# Substitutions in a minibinder against a TerB family protein

The target is a TerB family tellurite resistance protein from Rhodocytophaga, possibly a single domain of it.

Target sequence: MSENLQPSEMANVRSHFAHLCQLALADALVTKDELEYLTKLYTSYGLSQEEFNSIMDDAFAIPFAAPEKTILRLEQLYDLVRMVLIDESIDERKVKLCVEVAQKLGFQAHMVGDLIKALVNMEEETGMDKLEIDDLNIILKDSKE

Starting binder: MSEPEAGLSRRERRRLRLRERGGRTADRLYAEYGEAREYELPDGSIISAPALANFARYFDRRR

All structures here are computed, so every effect on binding is a prediction, not a measurement.

## p.Glu3Arg/p.Gly7Asn/p.Ala31Glu/p.Ala36Pro

Of these binder residues, only Ala36, in a loop, consistently touches the target, at His110. With these substitutions, the binder is predicted to hold the target less firmly. Pro36 keeps that contact, though proline may constrain the loop unfavorably. The starting design remains the incumbent.

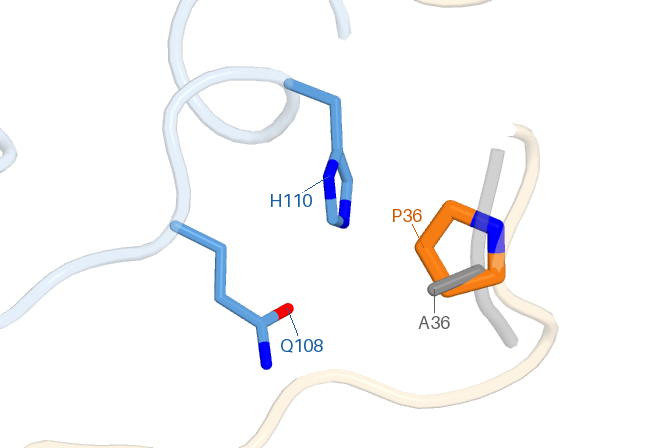
p.Ala36Pro beside target Gln108 and His110, with the old side chain gray, the new one orange and target residues blue. Dashes in these pictures mark polar contacts in a single prediction; the text counts only contacts that most of the models share.

## p.Arg11Ile/p.Tyr39Trp/p.Phe55Met/p.Asp60Ile

Binder Arg11 is free, Tyr39 meets target His110, Met111 and Asp114, and Phe55 meets target Ile71 and Leu74. Binder Asp60 bonds to target Tyr78 and Arg82. Predicted binding is much weaker. Trp39 preserves the contacts, but Met55 leaves target Ile71, and Ile60 can form neither hydrogen bond nor salt bridge, a plausible cost.

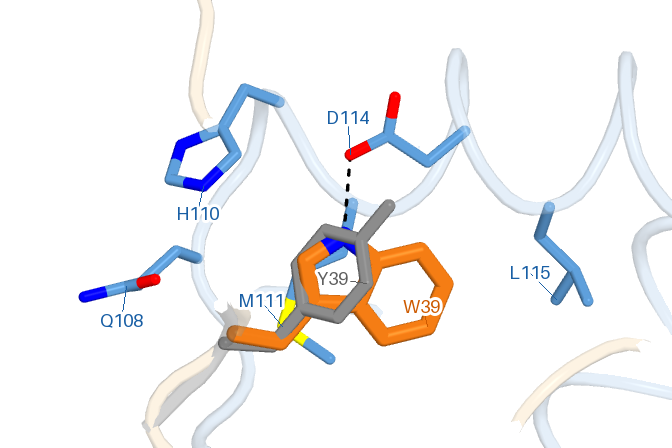
p.Tyr39Trp near target His110, Met111 and Asp114, with the old binder overlaid on the new pose.

## p.Gly34Ser/p.Tyr39Leu

Binder Gly34 grazes target His110, while Tyr39, on the first strand, hydrogen-bonds to target Asp114. The modeled interaction suffers greatly. Ser34 reaches target His110, but both Leu39 and binder Tyr30 lack their former bonds to target Asp114, probably leaving that carboxylate poorly satisfied.

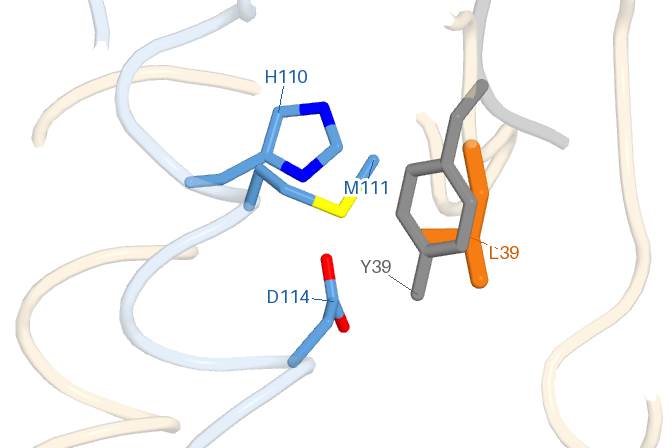
p.Tyr39Leu near target His110, Met111 and Asp114, with the old binder overlaid on the new pose.

## p.Leu18Arg/p.Leu29Ile/p.Ala36Glu/p.Ala56Val

Binder Leu18 lies against target Ile90 and Val120, and Leu29 against target Val95 and Val112. Binder Ala36 meets target His110, and Ala56 skims target Tyr78. This candidate is expected to grip far less firmly. It yields no reliable complex, so blaming arginine's charge in a hydrophobic site is only conjecture.

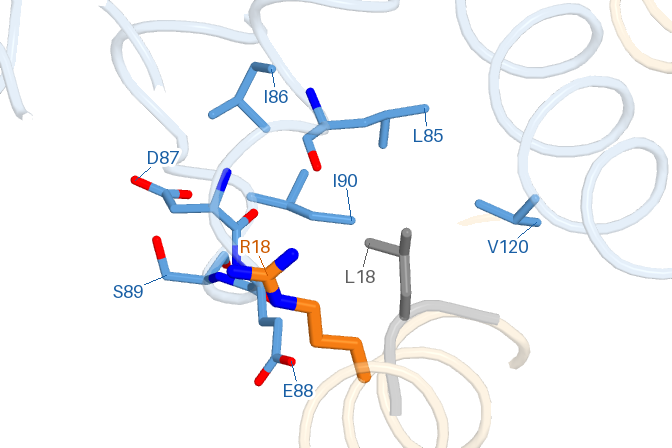
p.Leu18Arg overlaid on the earlier pose, near target Glu88, Ile90 and Val120.

## p.Ala36Thr/p.Glu38Leu

In the binder's loop, Ala36 touches target His110, and Glu38 brushes target Gln108 and His110. Computed binding is much weaker. Thr36 keeps its contact, Leu38 only grazes target Gln108, and binder Asp60 eases off target Tyr78. These small changes hardly explain the loss.

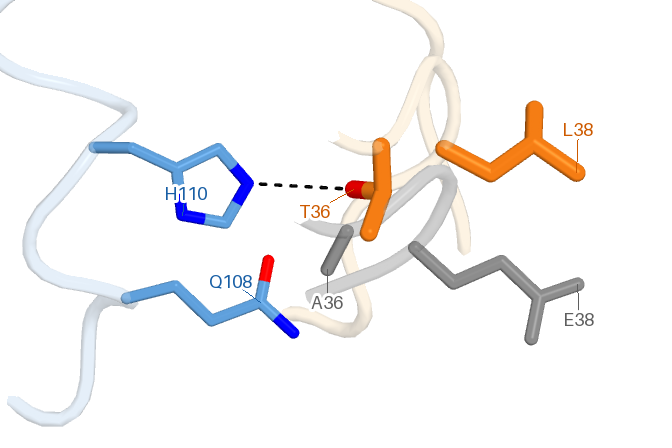
p.Ala36Thr/p.Glu38Leu beside target Gln108 and His110.

## p.Leu8Asn/p.Tyr30His/p.Glu40Ala/p.Arg57Asn

Binder Leu8 is free, Glu40 skims target Gln108, and Arg57 touches target Met122. On the binder's first helix, Tyr30 covers target Gly113, Asp114 and Lys117. The predicted interaction suffers. His30 hydrogen-bonds to target Asp114 as tyrosine did, but its smaller ring covers less, perhaps outweighing Ala40's new backbone bond to target Gln108.

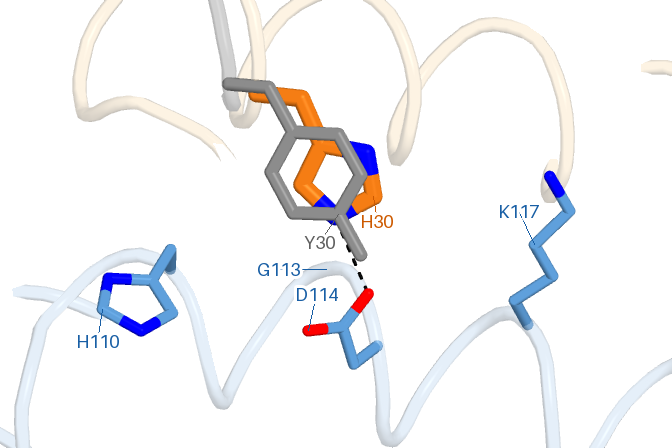
p.Tyr30His near target Gly113, Asp114 and Lys117.

## p.Gly22Ala/p.Glu35Tyr

Binder Gly22, in the first helix, lightly contacts target Ile90, Ile116 and Val120, while Glu35 has no regular partner. With this pair, the binder is predicted to hold more firmly. Ala22 touches target Lys117, and Tyr35 stays free. Alanine may fill a gap and steady the helix, although its effect is not isolated. This candidate becomes the incumbent.

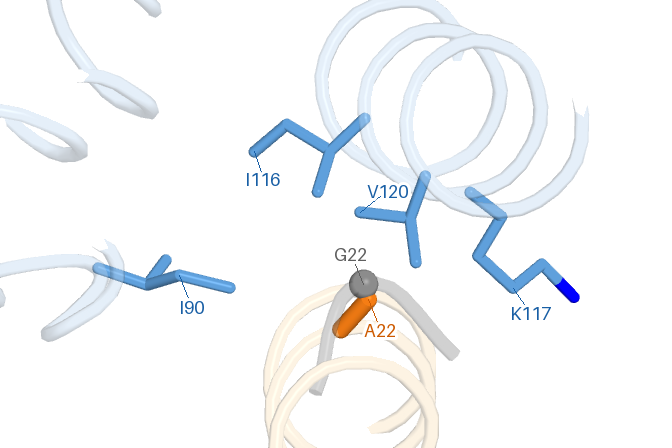
p.Gly22Ala among target Ile90, Ile116, Lys117 and Val120.

## p.Leu29Val/p.Glu40Gln/p.Leu41Phe/p.Asp43Pro

Binder Leu29 meets target Val95, Val99 and Val112, and Glu40 now bonds through its backbone to target Gln108. Binder Leu41 touches target Thr70 and Phe107, and Asp43 hydrogen-bonds to that threonine. Modeled binding is weaker. Phe41 adds target Met111, but Val29 retreats, and Gln40 and Pro43 lose the hydrogen bonds, which likely matters.

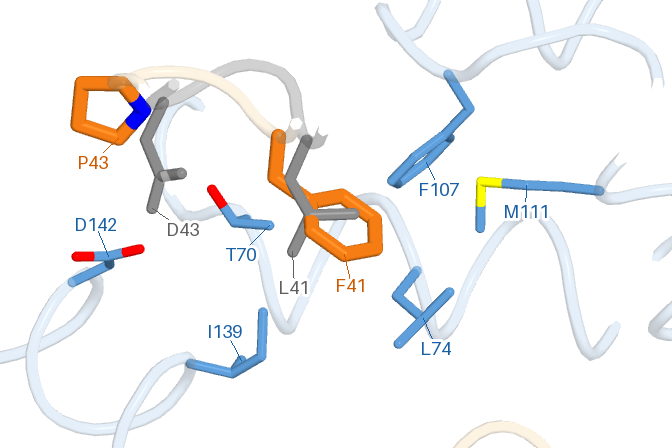
p.Leu41Phe/p.Asp43Pro near target Thr70, Phe107 and Met111.

## p.Tyr39Asn/p.Asn54Val/p.Phe55Lys/p.Arg61Tyr

Binder Tyr39 bonds to target Asp114, and Phe55 rests against target Ile71, Leu74 and Ile139. Binder Asn54 and Arg61 graze target Glu132 and Met128, respectively. The computed interaction suffers. Val54 gains contacts and Lys55 pairs with target Asp142, but Asn39 retains only target Met111. The additions apparently cannot replace the lost aromatic rings.

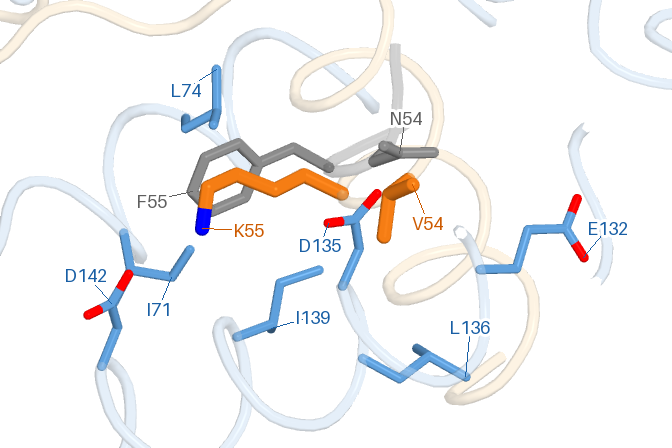
p.Asn54Val/p.Phe55Lys near target Ile71, Leu74, Ile139 and Asp142.

## p.Arg14Leu/p.Tyr58Met

Binder Arg14 forms a salt bridge with target Glu88, while Tyr58 has no consistent contact. The predicted hold is less firm. Leu14 loses touch with the target and Met58 merely brushes target Ile71, making the missing charge pair a likely cause.

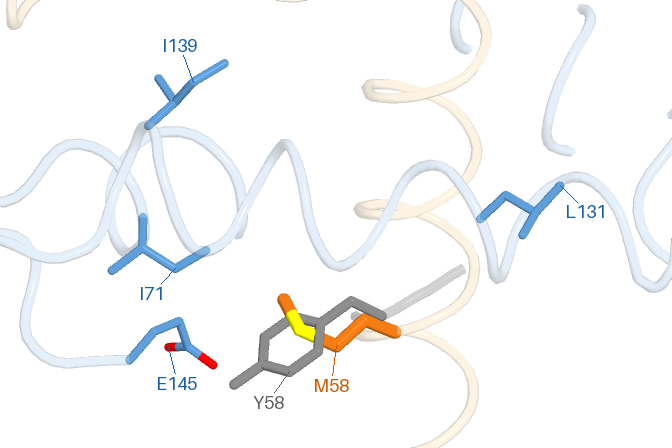
p.Tyr58Met near target Ile71, Leu131 and Ile139.

## p.Asp27Glu/p.Leu29Val/p.Ala36Tyr/p.Asn54Pro

Binder Asp27 is free, and Leu29 meets target Val95, Val99 and Val112. Binder Ala36 and Asn54 now just skim target His110 and Glu132, respectively. Predicted binding is stronger. Tyr36 settles against target His110, and the backbone at binder positions 36 and 38 hydrogen-bonds to it. Better loop seating plausibly helps, since Val29 and Pro54 touch only lightly and Glu27 stays free. All four substitutions enter the new incumbent.

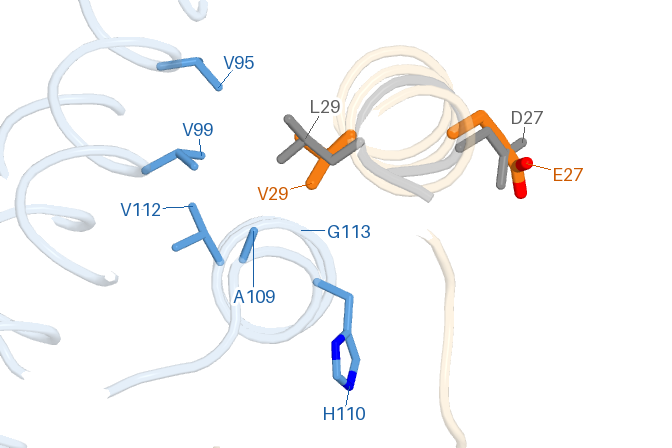
p.Asp27Glu/p.Leu29Val near target Val95, Val99 and Val112.

## p.Tyr33Asn/p.Arg61Gln

Binder Tyr33 lies across target Val99 and Ala109, while Arg61 lacks a stable partner. The modeled interaction suffers badly. Gln61 bonds to the backbone of target Asp129 and Leu131, but Asn33 loses target Val99. A short polar side chain probably covers this hydrophobic patch poorly.

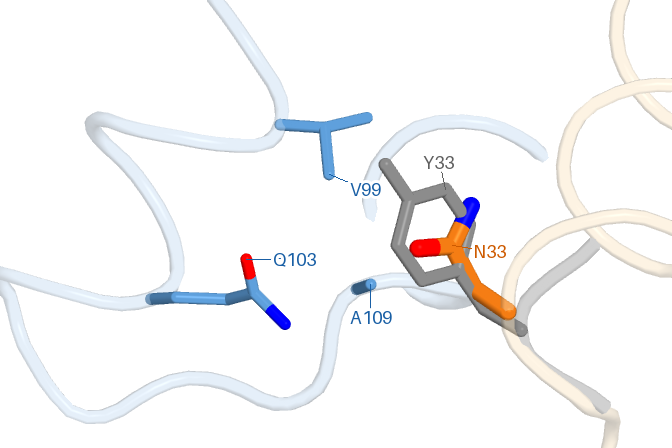
p.Tyr33Asn near target Val99, Gln103 and Ala109.

## p.Pro42Val/p.Phe59Met

Binder Pro42 sits against target Arg73, Gly106 and Phe107. On the binder's second helix, Phe59 spans target Ile71, Leu74, Glu75 and Tyr78. The expected grip is far less firm. Val42 trades target Phe107 for Thr70, and Met59 loses target Ile71 and Leu74. Both sites may need a ring's shape.

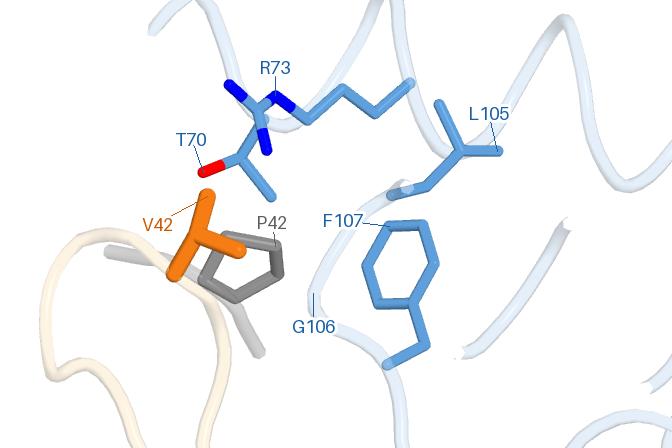
p.Pro42Val near target Thr70, Arg73, Gly106 and Phe107.

## p.Tyr36Trp/p.Glu38His

Binder Tyr36 and Glu38 both make backbone hydrogen bonds to target His110. Computed binding after these substitutions is much weaker. Both bonds persist, and only the distant contact between binder Arg63 and target Ser44 disappears. The contacts leave this result unexplained.

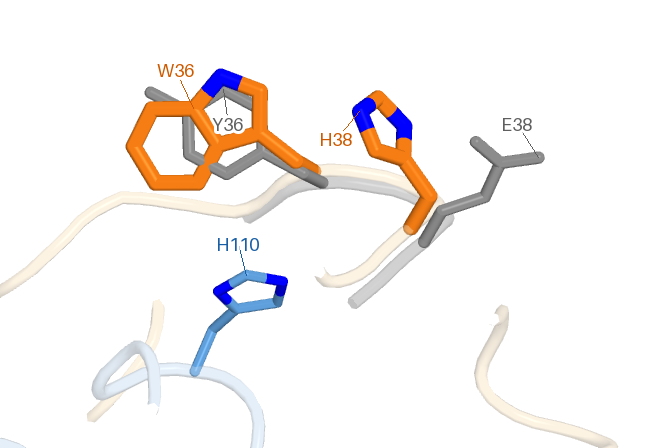
p.Tyr36Trp/p.Glu38His beside target His110.

## p.Arg19Ser/p.Arg21Met/p.Tyr35Gln/p.Arg57Trp

Binder Arg19 touches target Val120 and Asn121, and Arg21 bonds to the backbone of target Glu88. Binder Tyr35 brushes target His110 and Asp114, and Arg57 meets target Met122. The predicted interaction suffers severely. Trp57 adds target Thr126 and Met128, but Ser19 leaves target Val120 and Met21 cannot make arginine's bond. The binder loop's backbone bonds to target His110 also vanish, so the damage may be shared.

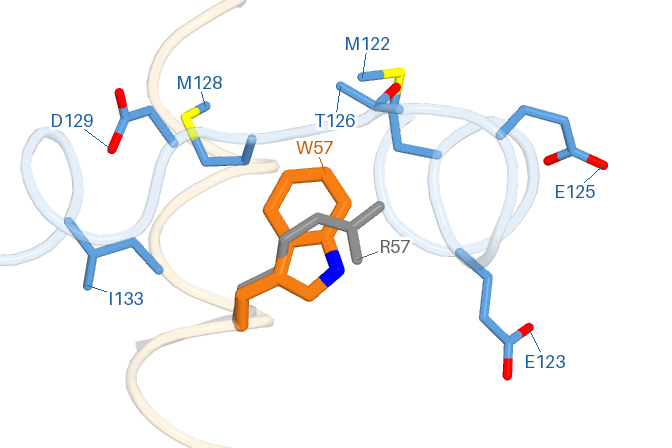
p.Arg57Trp near target Met122, Thr126 and Met128.

## p.Ala22Lys/p.Pro42Ser/p.Phe59His/p.Arg62Glu

Binder Ala22 now touches target Val120, Pro42 meets target Phe107, Phe59 covers target Ile71 and Leu74, and Arg62 is free. This candidate is predicted to hold far less firmly. No dependable pose emerges, though placing polar side chains at three hydrophobic contacts is a reasonable suspect.

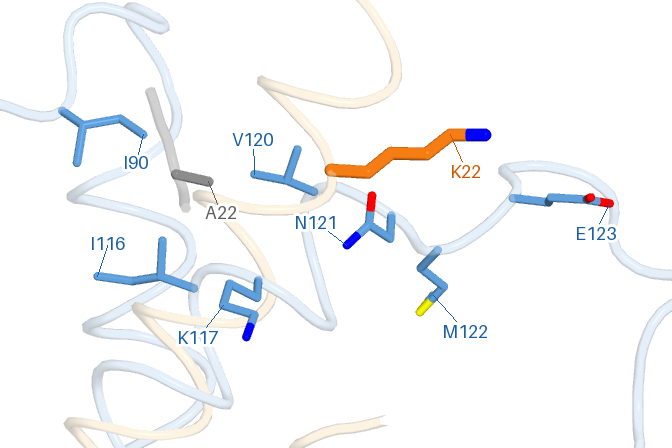
p.Ala22Lys overlaid on the earlier pose, near target Ile116, Lys117 and Val120.

## p.Tyr36Pro/p.Ala53Asn

Binder Tyr36 engages target His110, and Ala53, in the second helix, touches target Met122. Modeled binding is much weaker. The binder shifts, with Asn53 moving to target Asp114 and binder Tyr39 losing its packing there. Pro36 has no amide hydrogen, and both loop backbone bonds to target His110 disappear. Either substitution could drive the displacement.

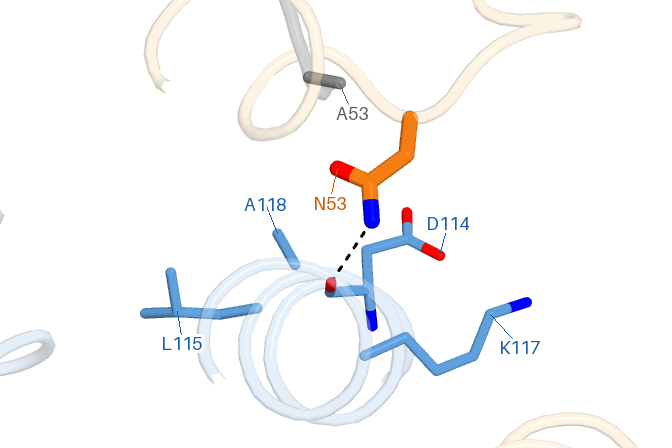
p.Ala53Asn near target Asp114, Lys117 and Ala118, with the old binder overlaid on the new pose.

## p.Arg21Gln/p.Phe59Leu

Binder Arg21 bonds to the backbone of target Glu88, while Phe59 spans target Ile71, Leu74, Glu75 and Tyr78. The computed interaction suffers heavily. Gln21 bonds to the backbone of target Ile90 instead. Leu59, like methionine earlier, loses target Ile71 and Leu74, suggesting that hydrophobicity without phenylalanine's reach is insufficient.

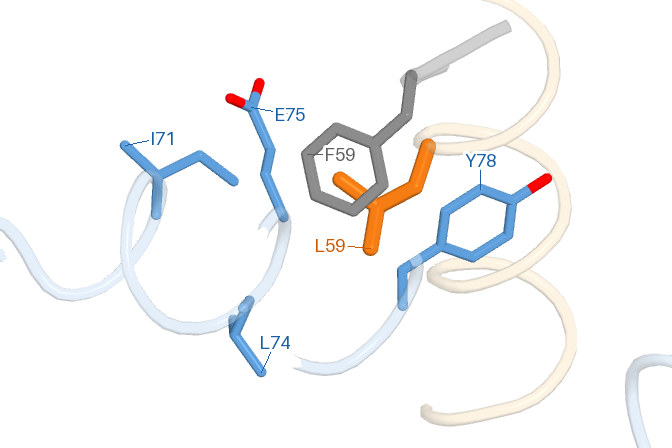
p.Phe59Leu among target Ile71, Leu74, Glu75 and Tyr78.

## The final design and what the predictions favor

The best design carries p.Gly22Ala/p.Asp27Glu/p.Leu29Val/p.Glu35Tyr/p.Ala36Tyr/p.Asn54Pro. It is predicted to bind far better than the start, with a confidently modeled interface.

Final binder: MSEPEAGLSRRERRRLRLRERAGRTAERVYAEYGYYREYELPDGSIISAPALAPFARYFDRRR

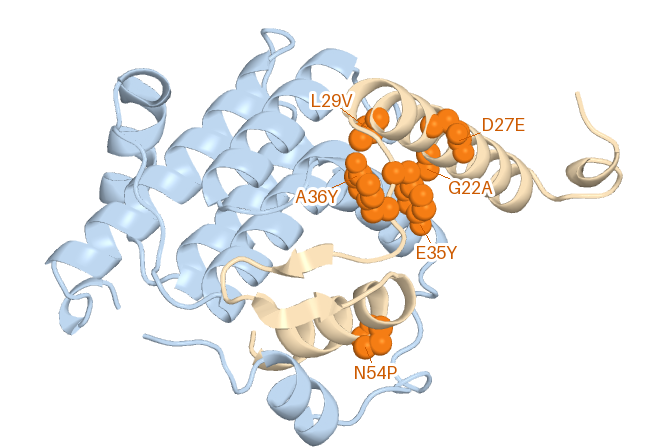
The final complex, with the target pale blue, the binder pale orange and side chains differing from the start as orange spheres.

Every candidate combines substitutions, so individual preferences remain inferences. On the binder's first helix, the predictions favor Leu18 and a small Ala22 beside target Val120, with Arg14 and Arg21 near target Glu88. They also favor binder Tyr33 over target Val99, and Tyr30 and Tyr39 hydrogen-bonded to target Asp114.

In the binder's loops, they favor Tyr36 and Glu38 with their backbone bonded to target His110, Pro42 against target Phe107, and Asp43 at target Thr70. On its second helix, they favor aromatic Phe55 and Phe59 over target Ile71 and Leu74, and acidic Asp60 opposite target Arg82. Binder Arg63, never varied, pairs with target Glu75 and Asp79.

The predictions argue against shrinking these aromatic side chains, removing charge pairs, placing polar groups on hydrophobic patches or putting proline at binder position 36. Added bulk is no dependable remedy, since every candidate introducing tryptophan is predicted to bind far more weakly.